# Substitutions in a minibinder against a Myxococcus DUF2381 family protein

The target is a DUF2381 family protein from Myxococcus.

Target sequence: MYIAGALDVRGLVTRPLGPIVAPATPVLSTSTSAYAHRTSSRVAVVLQLASAGGHSPWTPREATLITATGRHVRKLLVWQSRPLESKDTDVMLVLEIEATPKELRGRYILELREDTTSPPLHLGPVSFPEL

Starting minibinder: SGYNAGLSPEEVERAVKLWLAGIHAQSMEFITRMRAKKAAGEPPSPDDEREYRSILRQIAELREQSRADLSPDVAESMIRQLDVIERDVIAAHN

This is the structural model for those sequences.
Amino acid sequence: MYIAGALDVRGLVTRPLGPIVAPATPVLSTSTSAYAHRTSSRVAVVLQLASAGGHSPWTPREATLITATGRHVRKLLVWQSRPLESKDTDVMLVLEIEATPKELRGRYILELREDTTSPPLHLGPVSFPEL
Amino acid sequence: SGYNAGLSPEEVERAVKLWLAGIHAQSMEFITRMRAKKAAGEPPSPDDEREYRSILRQIAELREQSRADLSPDVAESMIRQLDVIERDVIAAHN
């Protein structure tokens, strides 16, 4: 039995996200996978990034949940295990933010940016499990 | 924020624990699938073999990250959990 909060069954609900990378998305291959998590105080998306090849080392600095119409809802904390290189298939990206159980209950697009001058990547749909 | 955003120790610890939660979820799905294939007499597919290697690689990397970034007591707890997951993944694959 884990006592650490992230793996405590009573404190954490997890669901797999379906395909979140559309074909022909730059940088990321469709092999990229993710899980969504919720606790009583936070939501998270944990991605296993797989490279589509043909890019410089890639590290997103900003992550935002947006609606289908492009309205920005929430900026997430970003942690990545190491820069994604063209041959990588398992670089971990962890995105998370405070949320009450009543918040973030819709379907979102995840927007990732390296910086303000780079085109964003849009992934999704993202939804968080309910407690 | 970003790769070198200077996250607090608490933020790093939370990210590492969420990484473990992801590995755990992925591993449980993999184990379930391998047990079903064994019961049906089916060998692992090439995709299963790639996933197996990826899970083991992630476990090894997360062990190292835990030792590097977490207090000794938290790192020990993380590593014990990873050892259990690794054992069960290997057993399901073999």
């Amino acid at each position: 039995m884990y006592i650490a909060g992230a793996l405590d069954v009573r404190g954490l609900v997890t669901r797999p996200l379906g395909p979140i990378v559309a074909p022909a998305t730059p940088v990321l291959s469709t092999s990229t996978s993710a899980y969504a998590h919720r606790t009583s105080s936070r939501v998270a998306v944990v991605l296993q990034l797989a490279s589509a090849g043909g890019h410089s080392p890639w590290t997103p600095r900003e992550a935002t949940l947006i609606t289908a119409t492009g309205r920005h809802v929430r900026k997430l904390l970003v942690w990545q295990s190491r820069p994604l290189e063209s041959k990588d298939t398992d670089v971990m990206l962890v995105l998370e933010i405070e949320a009450t159980p009543k918040e973030l209950r819709g379907r979102y697009i995840l927007e990732l940016r390296e910086d303000t001058t780079s085109p964003p990547l849009h992934l999704g749909p993202v939804s968080f499990p309910e407690l | 924020s970003g790769y070198n955003a200077g996250l607090s120790p608490e933020e790093v610890e939370r990210a590492v624990k969420l990484w473990l939660a992801g590995i755990h979820a992925q591993s449980m799905e993999f184990i379930t699938r391998m047990r079903a294939k064994k019961a049906a007499g089916e060998p692992p597919s090439p995709d299963d073999e790639r996933e197996y290697r990826s899970i083991l690689r992630q476990i090894a990397e997360l062990r190292e990250q835990s030792r590097a970034d977490l207090s000794p007591d938290v790192a020990e707890s993380m590593i014990r959990q990873l050892d259990v997951i690794e054992r069960d993944v290997i057993a399901a694959h073999n």

All structures and changes in binding described here come from computation, not measurement.

## The binder's helices and the target's strands

Round 1 tries D73→G, which comes out level with the starting design in the prediction. Neither side chain at this helix 3 position holds a steady target contact, though binder L20 gains packing on target I3. The starting design remains the reference, the best design so far.

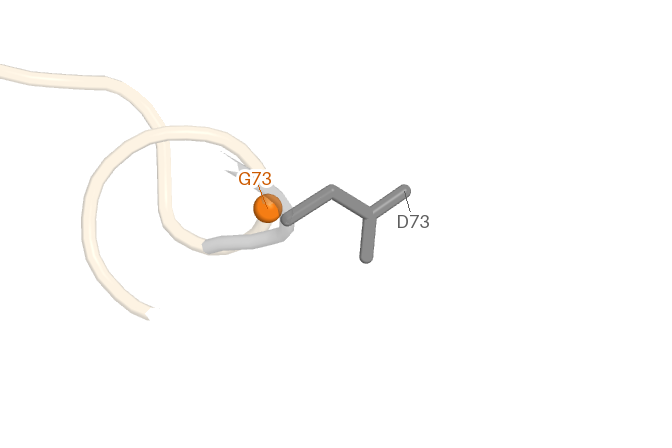
D73→G, with no target residue near enough to draw; close-ups show old side chains in gray, new ones in orange and target residues in blue. Each close-up shows one of several predicted models, with close polar atoms joined by dashes; the text follows the consensus of the predictions, so the two can differ.

In round 2, L18→M comes out behind in the prediction. The helix 1 leucine packs on target A44, V94 and E96, while methionine keeps only the first two. The flexible, unbranched chain may fill this patch less well, and new contacts elsewhere do not compensate.

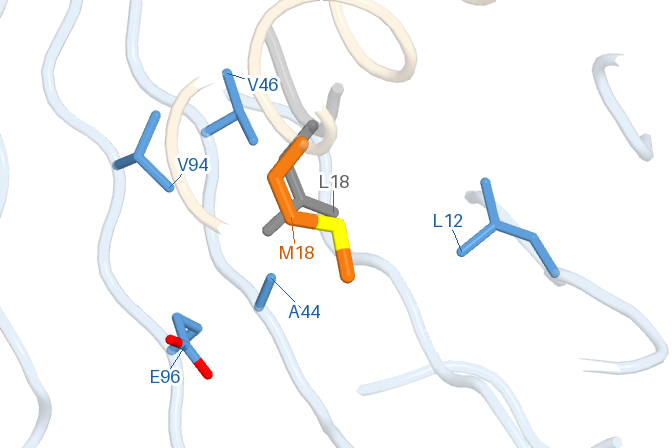
L18→M with target A44, V46, V94 and E96.

Round 3 makes V16→L, and the prediction puts it ahead. Valine in helix 1 only grazes target W79, whereas leucine packs against it. The extra carbon probably lets the side chain reach the indole ring and bury more nonpolar surface. This design becomes the reference.

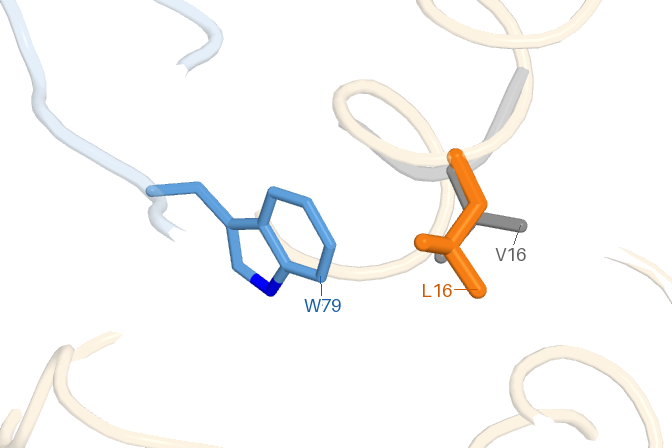
V16→L beside target W79.

Q26→E/M28→H, in round 4, leaves the prediction about even and is not kept. Both sit in helix 1. Glutamate packs on target Y35 as the similarly shaped glutamine does, and position 28 has no lasting target contact either way.

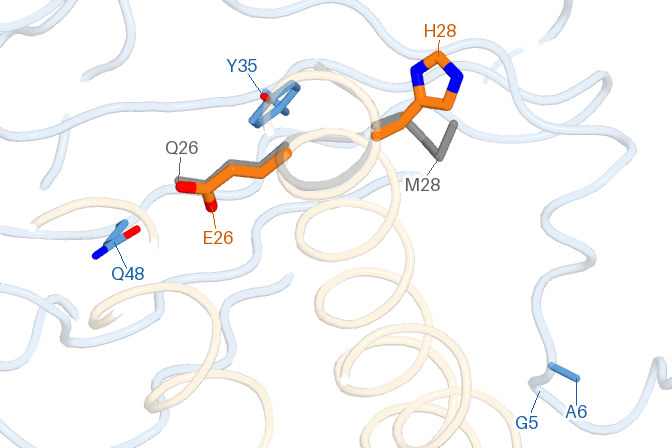
Q26→E/M28→H with target G5, A6, Y35 and Q48.

With R14→D, round 5 falls far behind in the prediction. The helix 1 arginine packs on target R42 and E96 and forms a salt bridge with E96, despite the nearby positive charge of R42. Aspartate bridges to R42 instead, packs on target L7 and hydrogen-bonds to its backbone, but places a negative charge near E96. The long side chain and its E96 pairing appear to be worth much more than these replacements.

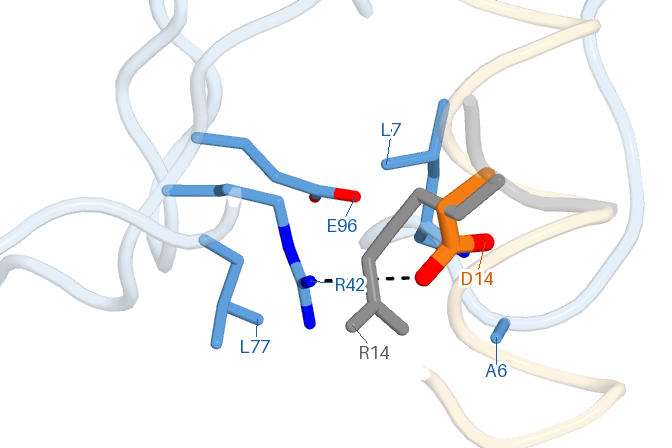
R14→D with target L7, R42 and E96.

Round 6, H24→Y, makes no real difference to the prediction. Tyrosine packs on target M1, where the helix 1 histidine has no steady partner. A contact with the very end of the target chain may offer little, and the reference stands.

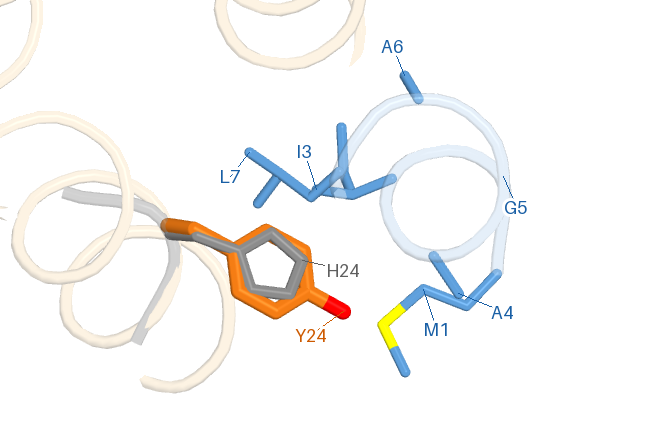
H24→Y with target M1, I3 and their neighbors.

Round 7 combines R14→D/L16→F and lands far behind in the prediction. Aspartate again gives up the salt bridge to target E96 and sits near that like charge, this time without bridging to R42. Phenylalanine packs on target W79, as leucine does. Round 5 suggests that aspartate is enough to explain the loss, so phenylalanine's own effect is unknown.

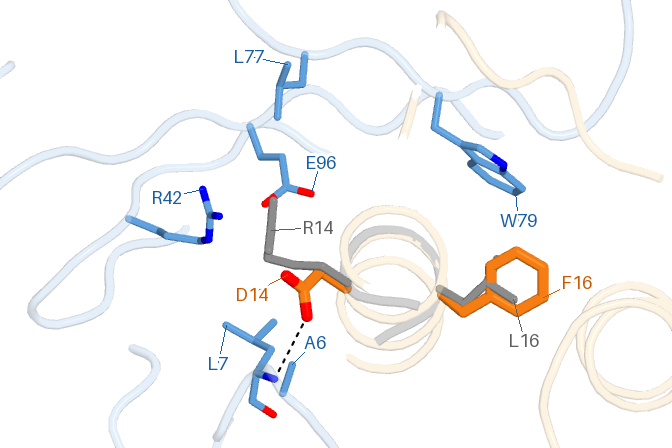
R14→D/L16→F with target R42, W79 and E96.

## Helix 2 and the N-terminal loop

R57→N finishes round 8 level in the prediction and is set aside. The helix 2 arginine packs on target D90 and forms a salt bridge with it, while asparagine offers a hydrogen bond. A neutral polar partner may suffice here, although the binder also shifts on the target and its I85 meets target I3, which clouds the comparison.

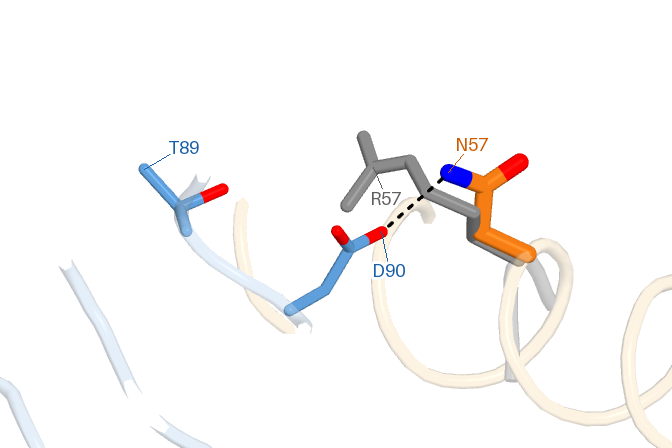
R57→N with target T89 and D90.

In round 9, L7→V/S54→D draws about even in the prediction. In the binder's N-terminal loop, leucine's packing on target W79 dwindles to valine's light touch on V78 and W79. In helix 2, aspartate preserves serine's hydrogen bond to target Q48 but lies near the like-charged D90. Both changes look unfavorable, so the contacts do not explain the tie. Neither is kept.

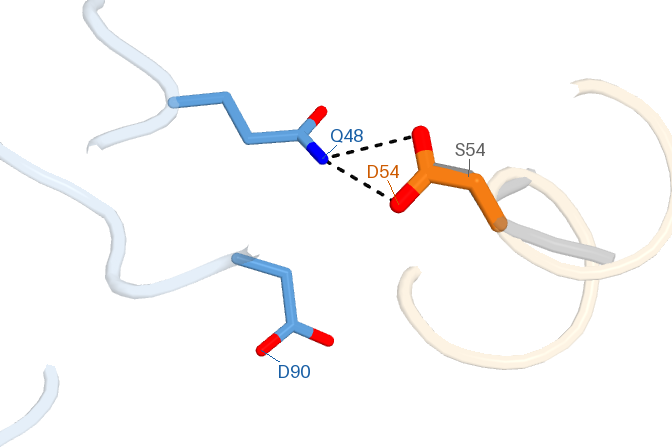
S54→D with target Q48 and D90.

Round 10 brings S1→N/Y3→P, which comes out ahead in the prediction. Position 1 has no steady target contact before or after. Tyrosine packs on target R82 and P83, whereas proline only brushes T59, R61 and Q80. Lighter contact does not account for a gain; proline might restrain the loop in a useful shape, but neither substitution is tested alone. Both join L16 in the new reference.

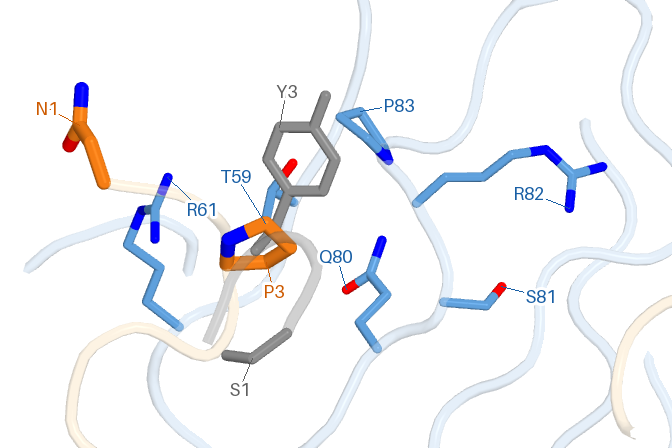
S1→N/Y3→P with target T59, R61, Q80, R82 and P83.

## Helix 1 and the loop leading into it

The prediction places R14→S/A15→S behind in round 11. S14 trades arginine's packing on target R42 and E96, and its salt bridge, for a hydrogen bond to E96. S15 retains alanine's packing on target W79 and V94 and also hydrogen-bonds to E96. Losing the arginine is a plausible cause, as in rounds 5 and 7, but a hydroxyl against nonpolar residues could also carry a cost.

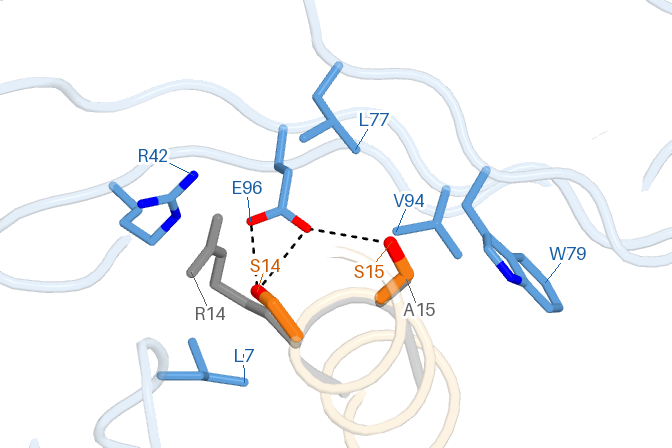
R14→S/A15→S with target R42, W79, V94 and E96.

Round 12 tests P3→F/L18→F, and the predicted result is a tie. F3 packs along target T59 and Q80 through P83, much more extensively than proline. L18 in the reference packs on target H37, A44, V94 and E96; F18 loses V94 and adds L12 and T39. The broader contact brings no net gain, though opposing effects could cancel. The reference is unchanged.

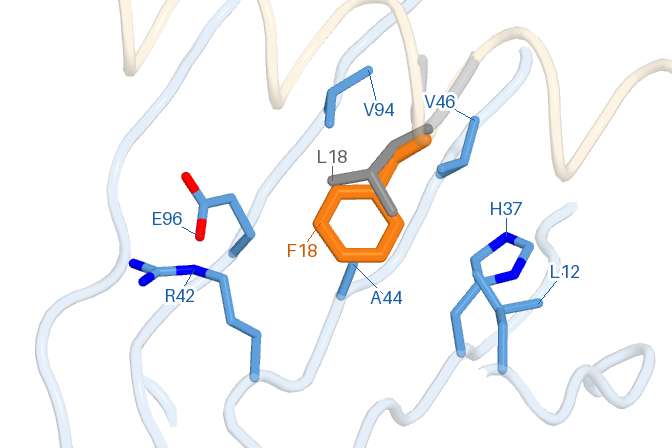
L18→F with target L12, H37, A44, V94 and E96.

L7→I/L16→V comes out behind in the prediction for round 13. Isoleucine still packs on target W79, but valine again scarcely reaches it. Binder L18 loses target H37 and binder Q58 loses target M92, while binder P3 packs more closely. Undoing the round 3 substitution is the likely cost, although isoleucine may contribute.

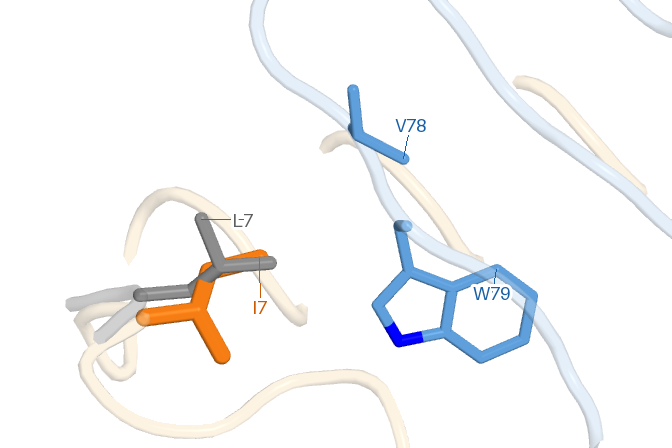
L7→I with target V78 and W79.

Round 14 pairs L7→R/L16→V and also ends behind in the prediction. Arginine exchanges leucine's packing on target W79 for a hydrogen bond to the backbone of target V78, and V16 hardly meets the ring. Binder E11 and L18 also lose target L77 and H37, respectively, despite some gains elsewhere. Weaker cover of W79 fits the result, but the two substitutions' shares cannot be separated.

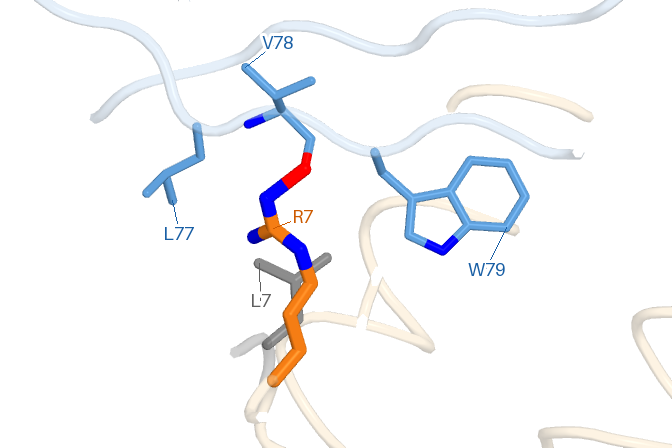
L7→R with target L77, V78 and W79.

In round 15, G2→M leaves the prediction essentially unchanged and is dropped. The loop glycine only skims target R61, and methionine finds no steady partner, so little seems to depend on this position.

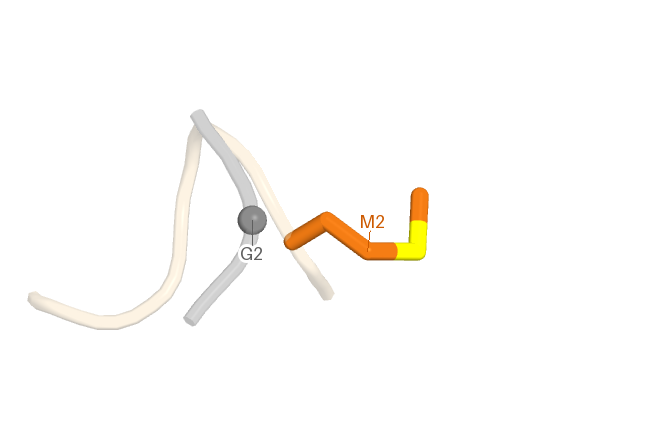
G2→M, with no target residue close enough to draw.

Round 16 tries L18→Y, which comes out level in the prediction. Tyrosine packs on the same target residues as leucine: H37, A44, V94 and E96. Elsewhere, binder E29 loses its hydrogen bond to target Y35. The patch seems to accommodate a ring without rewarding it overall, and leucine stays.

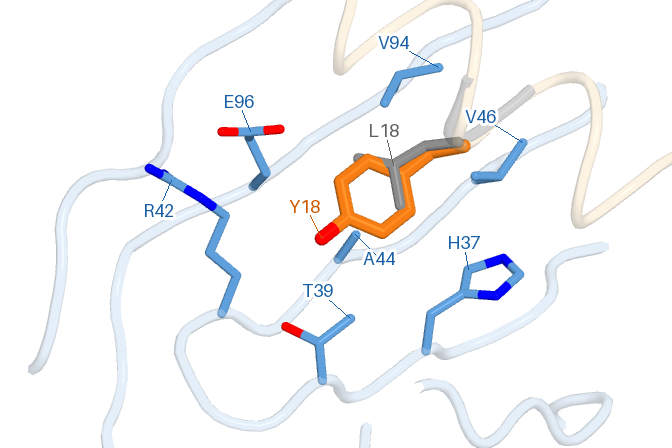
L18→Y with target H37, A44, V94 and E96.

## What the target wants from a binder

The best design is the round 10 reference, carrying S1→N/Y3→P/V16→L. It comes out ahead of the start in the prediction, and its interface is modelled with confidence.

Final minibinder: NGPNAGLSPEEVERALKLWLAGIHAQSMEFITRMRAKKAAGEPPSPDDEREYRSILRQIAELREQSRADLSPDVAESMIRQLDVIERDVIAAHN

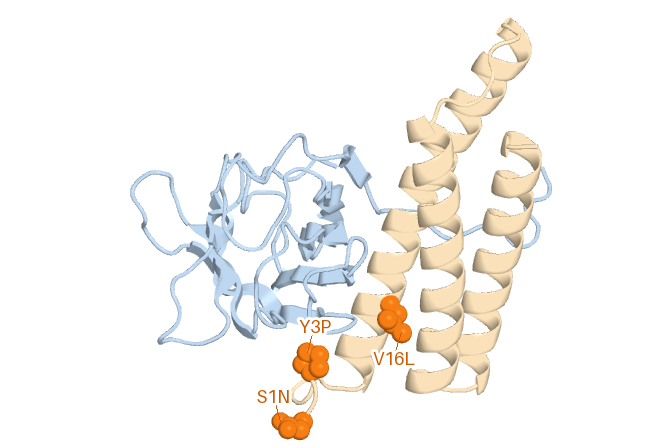
The final complex, with the target in pale blue, the binder in pale orange and side chains that differ from the start as orange spheres.

The predictions favor close, largely nonpolar packing around target W79, supplied by binder N4, L7, A15, L16, W19 and Q65. Position 16 gives the clearest lesson, with leucine reaching the ring better than valine. At binder position 14, they favor arginine, long and positive enough to pair with target E96. At position 18, leucine or an aromatic ring suits the target patch of H37, A44, V94 and E96. In the N-terminal loop, N1 and P3 are favored as a pair.

Polar contacts complete the modelled interface: binder E29 with target Y35, binder S54 and Q58 with target Q48, and binder R57 and E61 with target D90 and R82, respectively. The few substitutions tried among these leave the prediction about even.

The predictions argue most strongly against aspartate at binder position 14, and also against valine at 16, methionine at 18 and serines at 14 and 15 together. Extra contact alone, as with tyrosine at 24, does not ensure better predicted binding.